A single tryptophan lies among the leucines, glutamates and glutamines of a mostly helical site on the target, a MazG-like nucleotide pyrophosphohydrolase family protein from Pseudomonadota. The binder is a nanobody of 124 residues. Every structure here is predicted, and every binding outcome is computed from those structures rather than measured.

Target sequence: MSGFEDFAGQAQQLEREIARWGLVLGIDWDDSAQVAQLAREAIECHMDRENPECTSKDPKTRARIELFGLAQLMLTVMTESANEGIHTHGGPAWKALGRALYEESANRGERA

Starting nanobody: DVQLVESGGGLVQPGGSLRLSCAASGFDSDIQRMGWFRQAPGKEREFIGAISILASVKYYAVSEKGRFTISRDNSKNTLYLQMNSLRPEDTAVYYCAAGRSYYVDTGAETWDYWGQGTLVTVSS

Folding the sequences together gives this model.
Amino acid sequence: MSGFEDFAGQAQQLEREIARWGLVLGIDWDDSAQVAQLAREAIECHMDRENPECTSKDPKTRARIELFGLAQLMLTVMTESANEGIHTHGGPAWKALGRALYEESANRGERA
Amino acid sequence: DVQLVESGGGLVQPGGSLRLSCAASGFDSDIQRMGWFRQAPGKEREFIGAISILASVKYYAVSEKGRFTISRDNSKNTLYLQMNSLRPEDTAVYYCAAGRSYYVDTGAETWDYWGQGTLVTVSS
């Protein structure tokens, strides 16, 4: 066995980092409004890379941007896992953030 | 202190394959990603793909998925780019890059370290 199944191990490492950065930022993953705001900001940074809020050097803003990066990496793991026919799960932080990301994408009319 | 040195470029015929290498040294614990960019004459540097150091997660530009494969040899601190089915429009200088942010931006300005590049020419 290599260290472990690539997707499952990747998801575990990413979940731990997402949760850790959430603690640094004071995120309550059960607060759906707070998590929805995070998801909205993450999508805005992805869609508009010149947004000053996404390139800020302010330490609190950088910490949020790093969390957005971790979310992008986890989305990649989930997509690649699904493409291989493998069911891969995140933990509580990812379940909250991933759901919010899906809902915010749908709200922008990307569902149709 | 971080140094990136690309190799493996050269002349190749359309439909051919080429494998690029990027030897990395001086890495510290703050490096979170490595990636490949390319720059064709008269164009801006274009993101090809990246690999996360934390979880070895690969991310590719949508247009390049399927022909190009990124891999990393952790024991040698070496990043690879396998390019297949090469076309004349793939002609460019290929750059290895490294960055400290988890946020994978396709813009070159968010990457902290760069190699000097290796030229790939696809021509009959």

Residues are numbered sequentially along each chain, not by an antibody scheme. In the starting binder's CDR2 loop, Ser52 rests against target Leu73, Leu54 against target Leu14 and Glu17, and Val57 against target Leu73, Thr76 and Val77, while the backbone of Ala55 hydrogen-bonds to target Gln10. In CDR3, Ser101 hydrogen-bonds to target Arg62 and Glu66, and Tyr102, Tyr103 and Val104 continue along the target's surface.

Predicted affinity for the target is reduced after Y102L. The binder's Tyr102 hydrogen-bonds to target Glu17, lies against Gly69 and Leu70, and bonds through its backbone to Glu66. Leucine, shorter and without a hydroxyl, keeps no lasting contact. The binder shifts, bringing its Gln32 to target Glu66 and its Leu54 to target Trp21, but losing the bond from its Ser101 to Glu66.

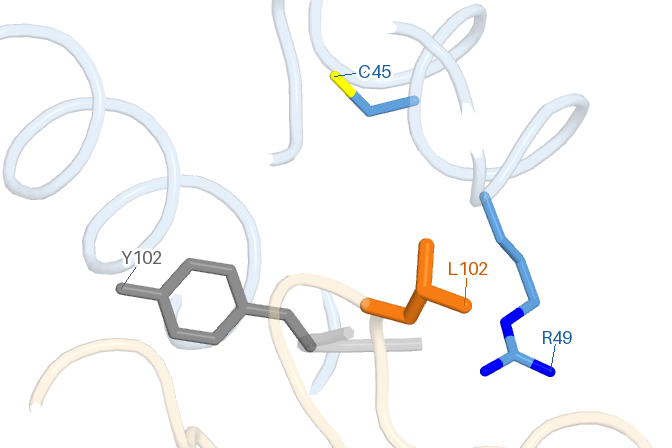
Y102L near target Cys45 and Arg49, with the old binder laid onto the new pose, the old side chain gray, the new one orange and target residues blue. The close-ups each come from a single predicted structure, whose polar contacts are dashed; the text counts only contacts that most of the models share.

With V104E in place, predicted binding falls steeply from that of the starting design. The binder's Val104 makes a backbone hydrogen bond to target Gln72, whereas the glutamate design cannot be placed reliably on the target. A longer, charged side chain may be hard to accommodate where the backbone comes so close.

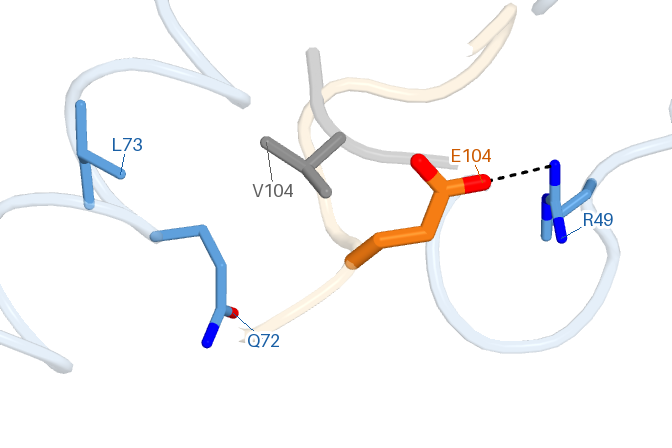
V104E beside target Arg49, Gln72 and Leu73.

Y102E is expected to leave the binder holding the target far less tightly. No dependable pose remains to replace the tyrosine's contacts. Glutamate removes the aromatic ring and would put a negative charge near target Glu17 and Glu66, so repulsion plausibly compounds the loss of packing.

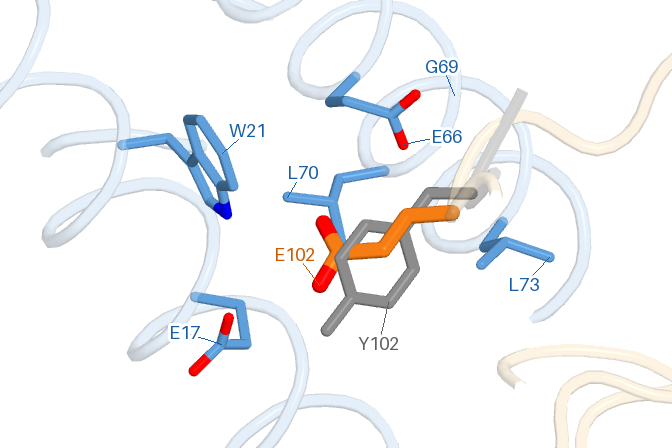
Y102E laid onto the earlier pose, among target Glu17, Trp21, Glu66 and Leu70.

The design carrying S56G+Y102L is predicted to underperform the start, still the best design so far, by a wide margin. Binder Ser56 only grazes target Gln10, while Tyr102 bridges target Glu17 and Glu66. With both replaced, the binder has no settled position. Losing the tyrosine probably contributes, although the glycine's share is uncertain.

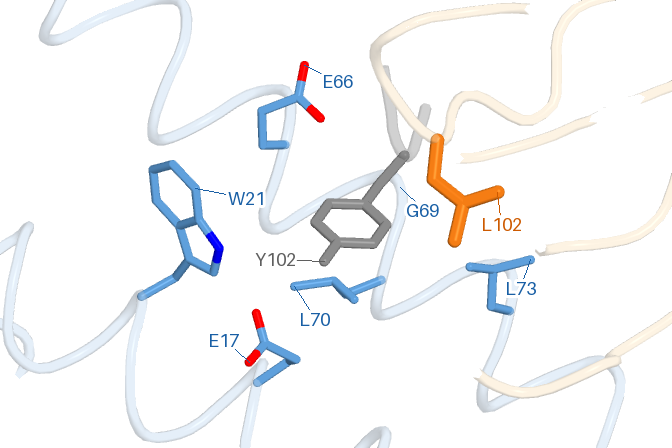
Y102L laid onto the earlier pose, with target Glu17, Glu66, Gly69 and Leu70.

With R100E in place, the target is predicted to be engaged better than by the best design so far. The binder's Arg100 makes only glancing contact with target Glu66, whereas Glu100 forms a backbone hydrogen bond to target Arg62. Nearby, binder Tyr103 leaves target Cys45 and hydrogen-bonds to His46. Because the bond to Arg62 uses the backbone, the side chain's role may be indirect: a negative charge probably suits the neighborhood of target Arg62 and Lys57 better than a positive one. R100E is carried forward.

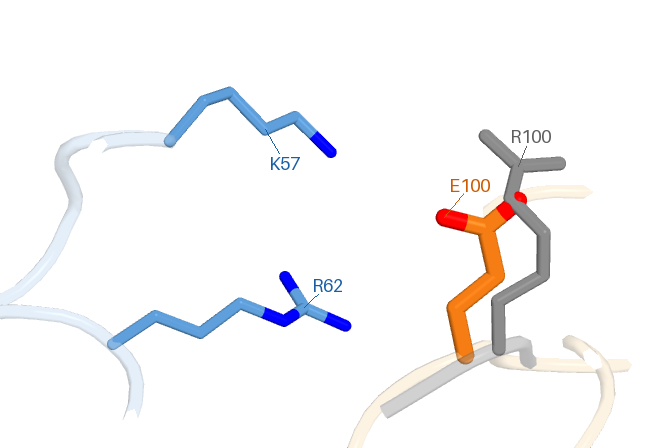
R100E near target Lys57 and Arg62.

With E100D+Y102A, the modelled complex seems much more loosely bound. Before the change, binder Glu100 bonds to target Arg62, and Tyr102 fits against target Glu17, Glu66, Gly69, Leu70 and Leu73. Afterward, no trustworthy arrangement emerges. Aspartate keeps the charge while alanine removes the whole ring, which makes the latter the likelier cause, but neither substitution is tested alone.

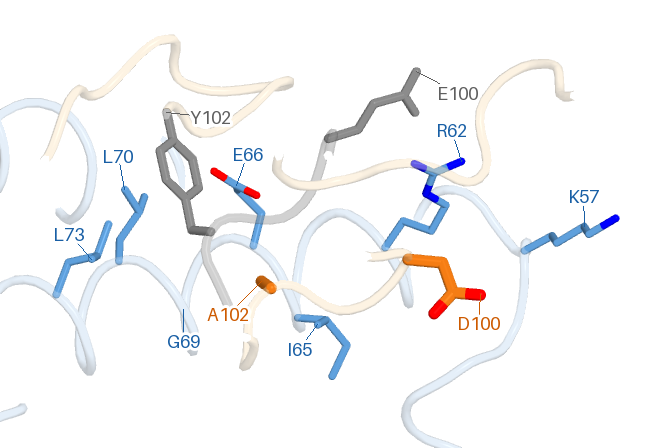
E100D+Y102A with target Lys57, Arg62, Glu66, Leu70 and Leu73.

Computed affinity is sharply reduced when Y102L is made in the R100E design. The tyrosine's hydrogen bond to target Glu17 is beyond leucine's chemistry, and the binder's placement becomes uncertain. The gain at position 100 apparently cannot cover the loss.

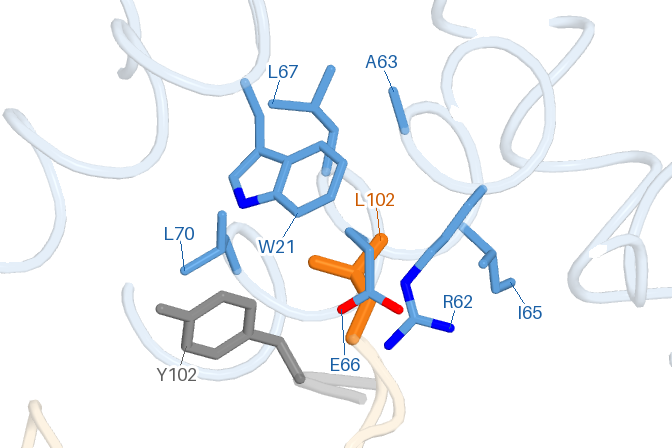
Y102L laid onto the earlier pose, near target Trp21, Arg62, Glu66 and Leu70.

With S56G+Y103L in place, predicted binding rises. Binder Ser56 merely brushes target Gln10, but Gly56 makes a backbone hydrogen bond to it, and the adjacent Ala55 gains contact with target Gln13. The binder's Tyr103 hydrogen-bonds to target His46 and spreads over Arg49, Ile65, Phe68, Gly69 and Gln72, whereas Leu103 keeps only Ile65. The bond from binder Ser101 to target Glu66 also disappears.

A design can thus improve while one of its residues gives up contacts. Glycine's flexibility may let CDR2 settle closer, or the smaller leucine may ease the fit of CDR3, but the credit cannot be divided. Both substitutions are carried forward with R100E.

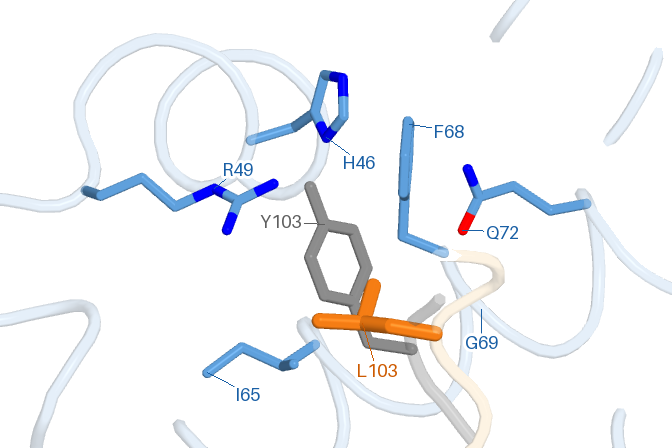
Y103L among target His46, Arg49, Ile65, Phe68 and Gln72.

On this background, Y102L is expected to leave the binder attached far less tightly. Tyr102 still links target Glu17 to the surface around Gly69 and Leu70, and the leucine design finds no convincing pose. Hydrophobic character alone seems insufficient at this position.

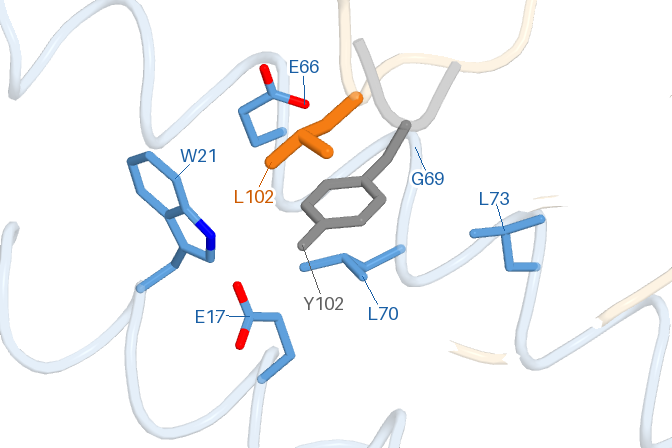
Y102L laid onto the earlier pose, beside target Glu17, Gly69, Leu70 and Leu73.

The design carrying V104T is predicted to outperform the best design so far. Threonine keeps valine's backbone hydrogen bond to target Gln72 and its packing against Gln72 and Leu73, and adds a side-chain hydrogen bond to Gln72. The neighboring binder residue, Asp105, now lies against target His46 and hydrogen-bonds to both His46 and Gln72. Threonine has nearly the same branched shape as valine, so it probably supplies a polar partner without the length and charge that glutamate brings here. V104T is kept.

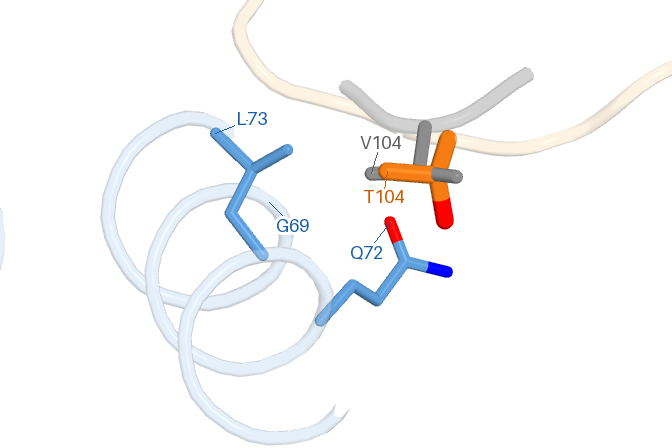
V104T with target Gly69, Gln72 and Leu73.

With Y102L added to the threonine design, the target is predicted to be engaged far worse than by the best design so far. The tyrosine's bonds to target Glu17 and Glu66 again give way to an unresolved pose. Even the new hydrogen bonds farther along CDR3 do not appear to make it dispensable.

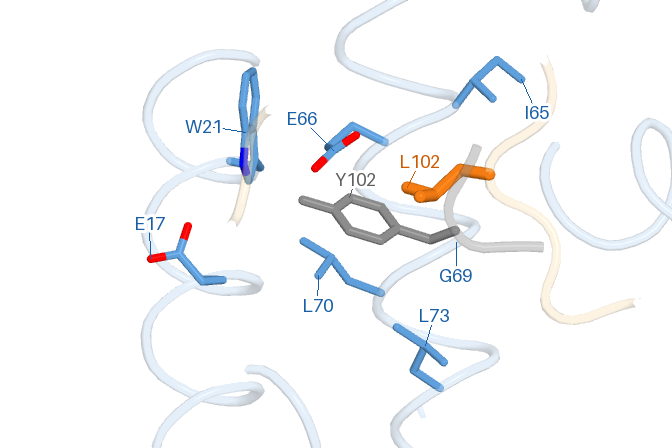
Y102L among target Glu17, Trp21, Ile65, Glu66 and Leu70.

With D30W+S101N, the modelled complex seems far more loosely bound. Binder Asp30, in CDR1, has no regular contact with the target, whereas Trp30 lies against target Arg49 and Ile65 in a different pose. Binder Ser101 lightly touches target Arg62, Ile65 and Glu66, and Asn101 holds none of them steadily. The tryptophan may favor a poorer orientation, or the asparagine may crowd the loop. In either case, new hydrophobic contact does not guarantee a better design.

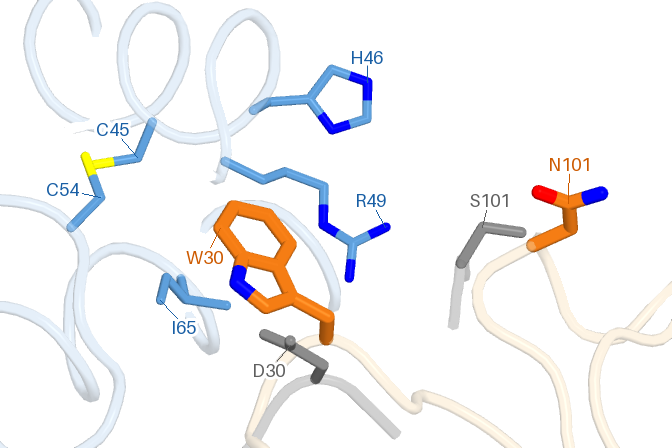
D30W+S101N near target His46, Arg49 and Ile65, with the old binder laid onto the new pose.

Predicted affinity is greatly reduced after L103F+D105R. Binder Leu103 contacts target Ile65 and Asp105 bonds to target His46 and Gln72, but the substituted design cannot be positioned with any certainty. Arginine reverses the charge near target His46 and Arg49, and phenylalanine adds rigid bulk. Either could be responsible.

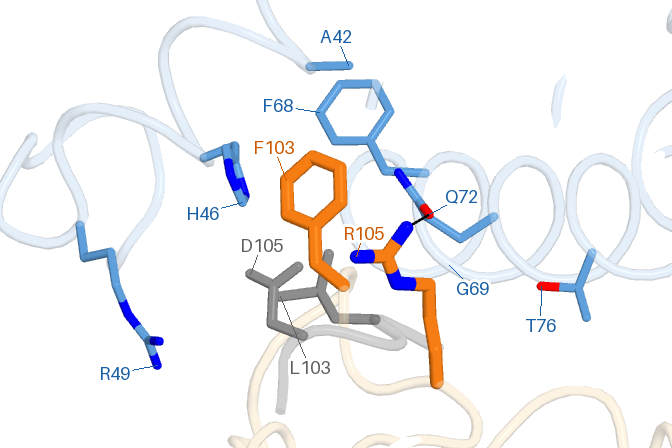
L103F+D105R with target His46, Arg49, Phe68 and Gln72.

With D105G in place, computed binding falls a long way. Glycine has no side chain to replace the aspartate's hydrogen bonds to target His46 and Gln72, and it makes no stable contact. The pose shifts, and binder Thr104 loses its backbone bond to target Gln72. This single substitution suggests that Asp105 both grips the target and steadies its neighbor.

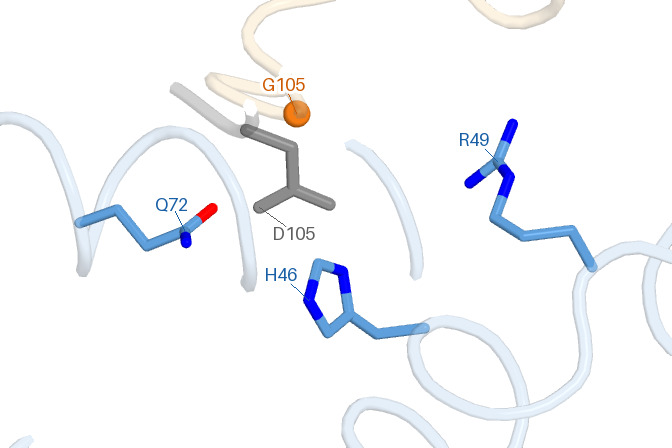
D105G near target His46, Arg49 and Gln72.

L54N+Y102N is expected to leave the binder holding the target much less tightly. Binder Leu54 lies against target Leu14 and Glu17, whereas Asn54 hydrogen-bonds to target Glu66. Asn102 trades the tyrosine's contacts for a bond to the backbone of target Gly69 and contact with Gln72. As the binder shifts, its Ser52 leaves target Leu73 and its Ala55 leaves target Gln10. The new polar bonds apparently fail to repay the lost packing, though the effects of the two substitutions cannot be separated.

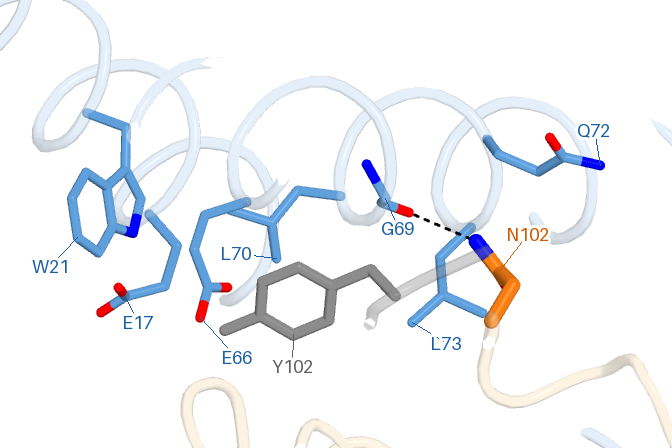
Y102N among target Glu17, Glu66, Gly69 and Gln72.

The design carrying E100L+L103G is predicted to fall far short of the best design so far. Binder Leu100 lacks the glutamate's backbone bond to target Arg62, and Gly103 gives up target Ile65 for faint contact with Gln72 and Leu73. The disturbance reaches unchanged residues: binder Tyr102 loses target Glu17, and binder Leu54 loses target Leu14. One or both substituted positions may therefore help to hold the tyrosine in place.

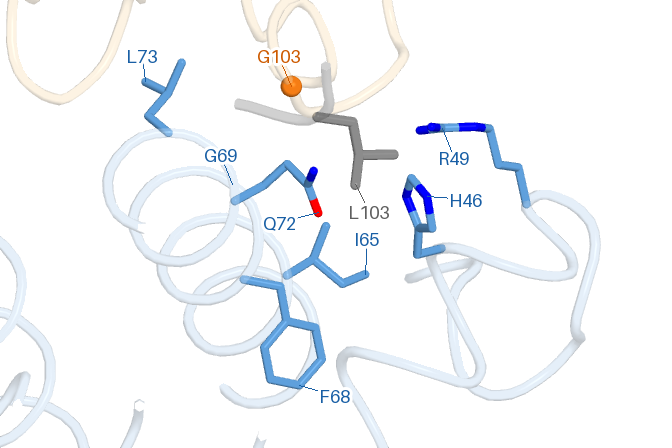
L103G with target Ile65, Phe68, Gln72 and Leu73.

With S101N+L103D in place, modelled engagement of the target is far worse than for the best design so far. Binder residue 101 moves from the fringe of target Arg62, Ile65 and Glu66 to that of Arg49, and Asp103 only skims target Gln72 where leucine meets Ile65. In the shifted pose, binder Leu54 exchanges target Leu14 and Glu17 for Trp21. A carboxylate is probably a poor partner for isoleucine, but the asparagine may also contribute.

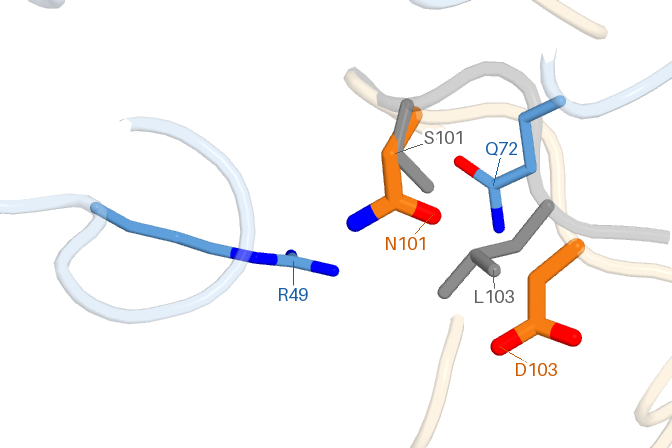
S101N+L103D near target Arg49 and Gln72, with the old binder laid onto the new pose.

The best design overall carries S56G+R100E+Y103L+V104T. It is predicted to bind far better than the start, and its interface is modelled with confidence.

Final nanobody: DVQLVESGGGLVQPGGSLRLSCAASGFDSDIQRMGWFRQAPGKEREFIGAISILAGVKYYAVSEKGRFTISRDNSKNTLYLQMNSLRPEDTAVYYCAAGESYLTDTGAETWDYWGQGTLVTVSS

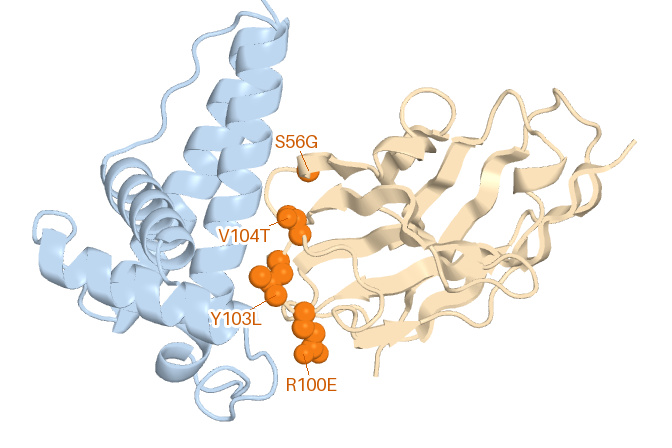
The whole final complex, with the target pale blue, the binder pale orange and the side chains that differ from the start as orange spheres.

Against this target, the predictions favor a binder built around tyrosine at position 102, whose ring covers target Gly69, Leu70 and Leu73 while its hydroxyl reaches Glu17 and its backbone bonds to Glu66. Elsewhere in CDR3, they favor glutamate over arginine at 100 near target Arg62, a small hydroxyl-bearing threonine at 104 for target Gln72, and aspartate at 105 for target His46 and Gln72. Leucine at 103, against target Ile65, and glycine at 56 are supported only as a pair. In CDR2, the binder's small Ser52 and Ala55 and hydrophobic Leu54 and Val57 complete the interface around target Gln10, Leu14 and Leu73, although none is tested alone.

The predictions disfavor every tested replacement of the binder's Tyr102, as well as glutamate at 104 and glycine at 105. On the weaker evidence of paired substitutions, they also count against tryptophan at 30, asparagine at 54 or 101, leucine at 100, arginine at 105, and phenylalanine, glycine or aspartate at 103. They reward hydrogen bonds added within the existing pose, and disfavor new contacts that come at the price of moving the binder.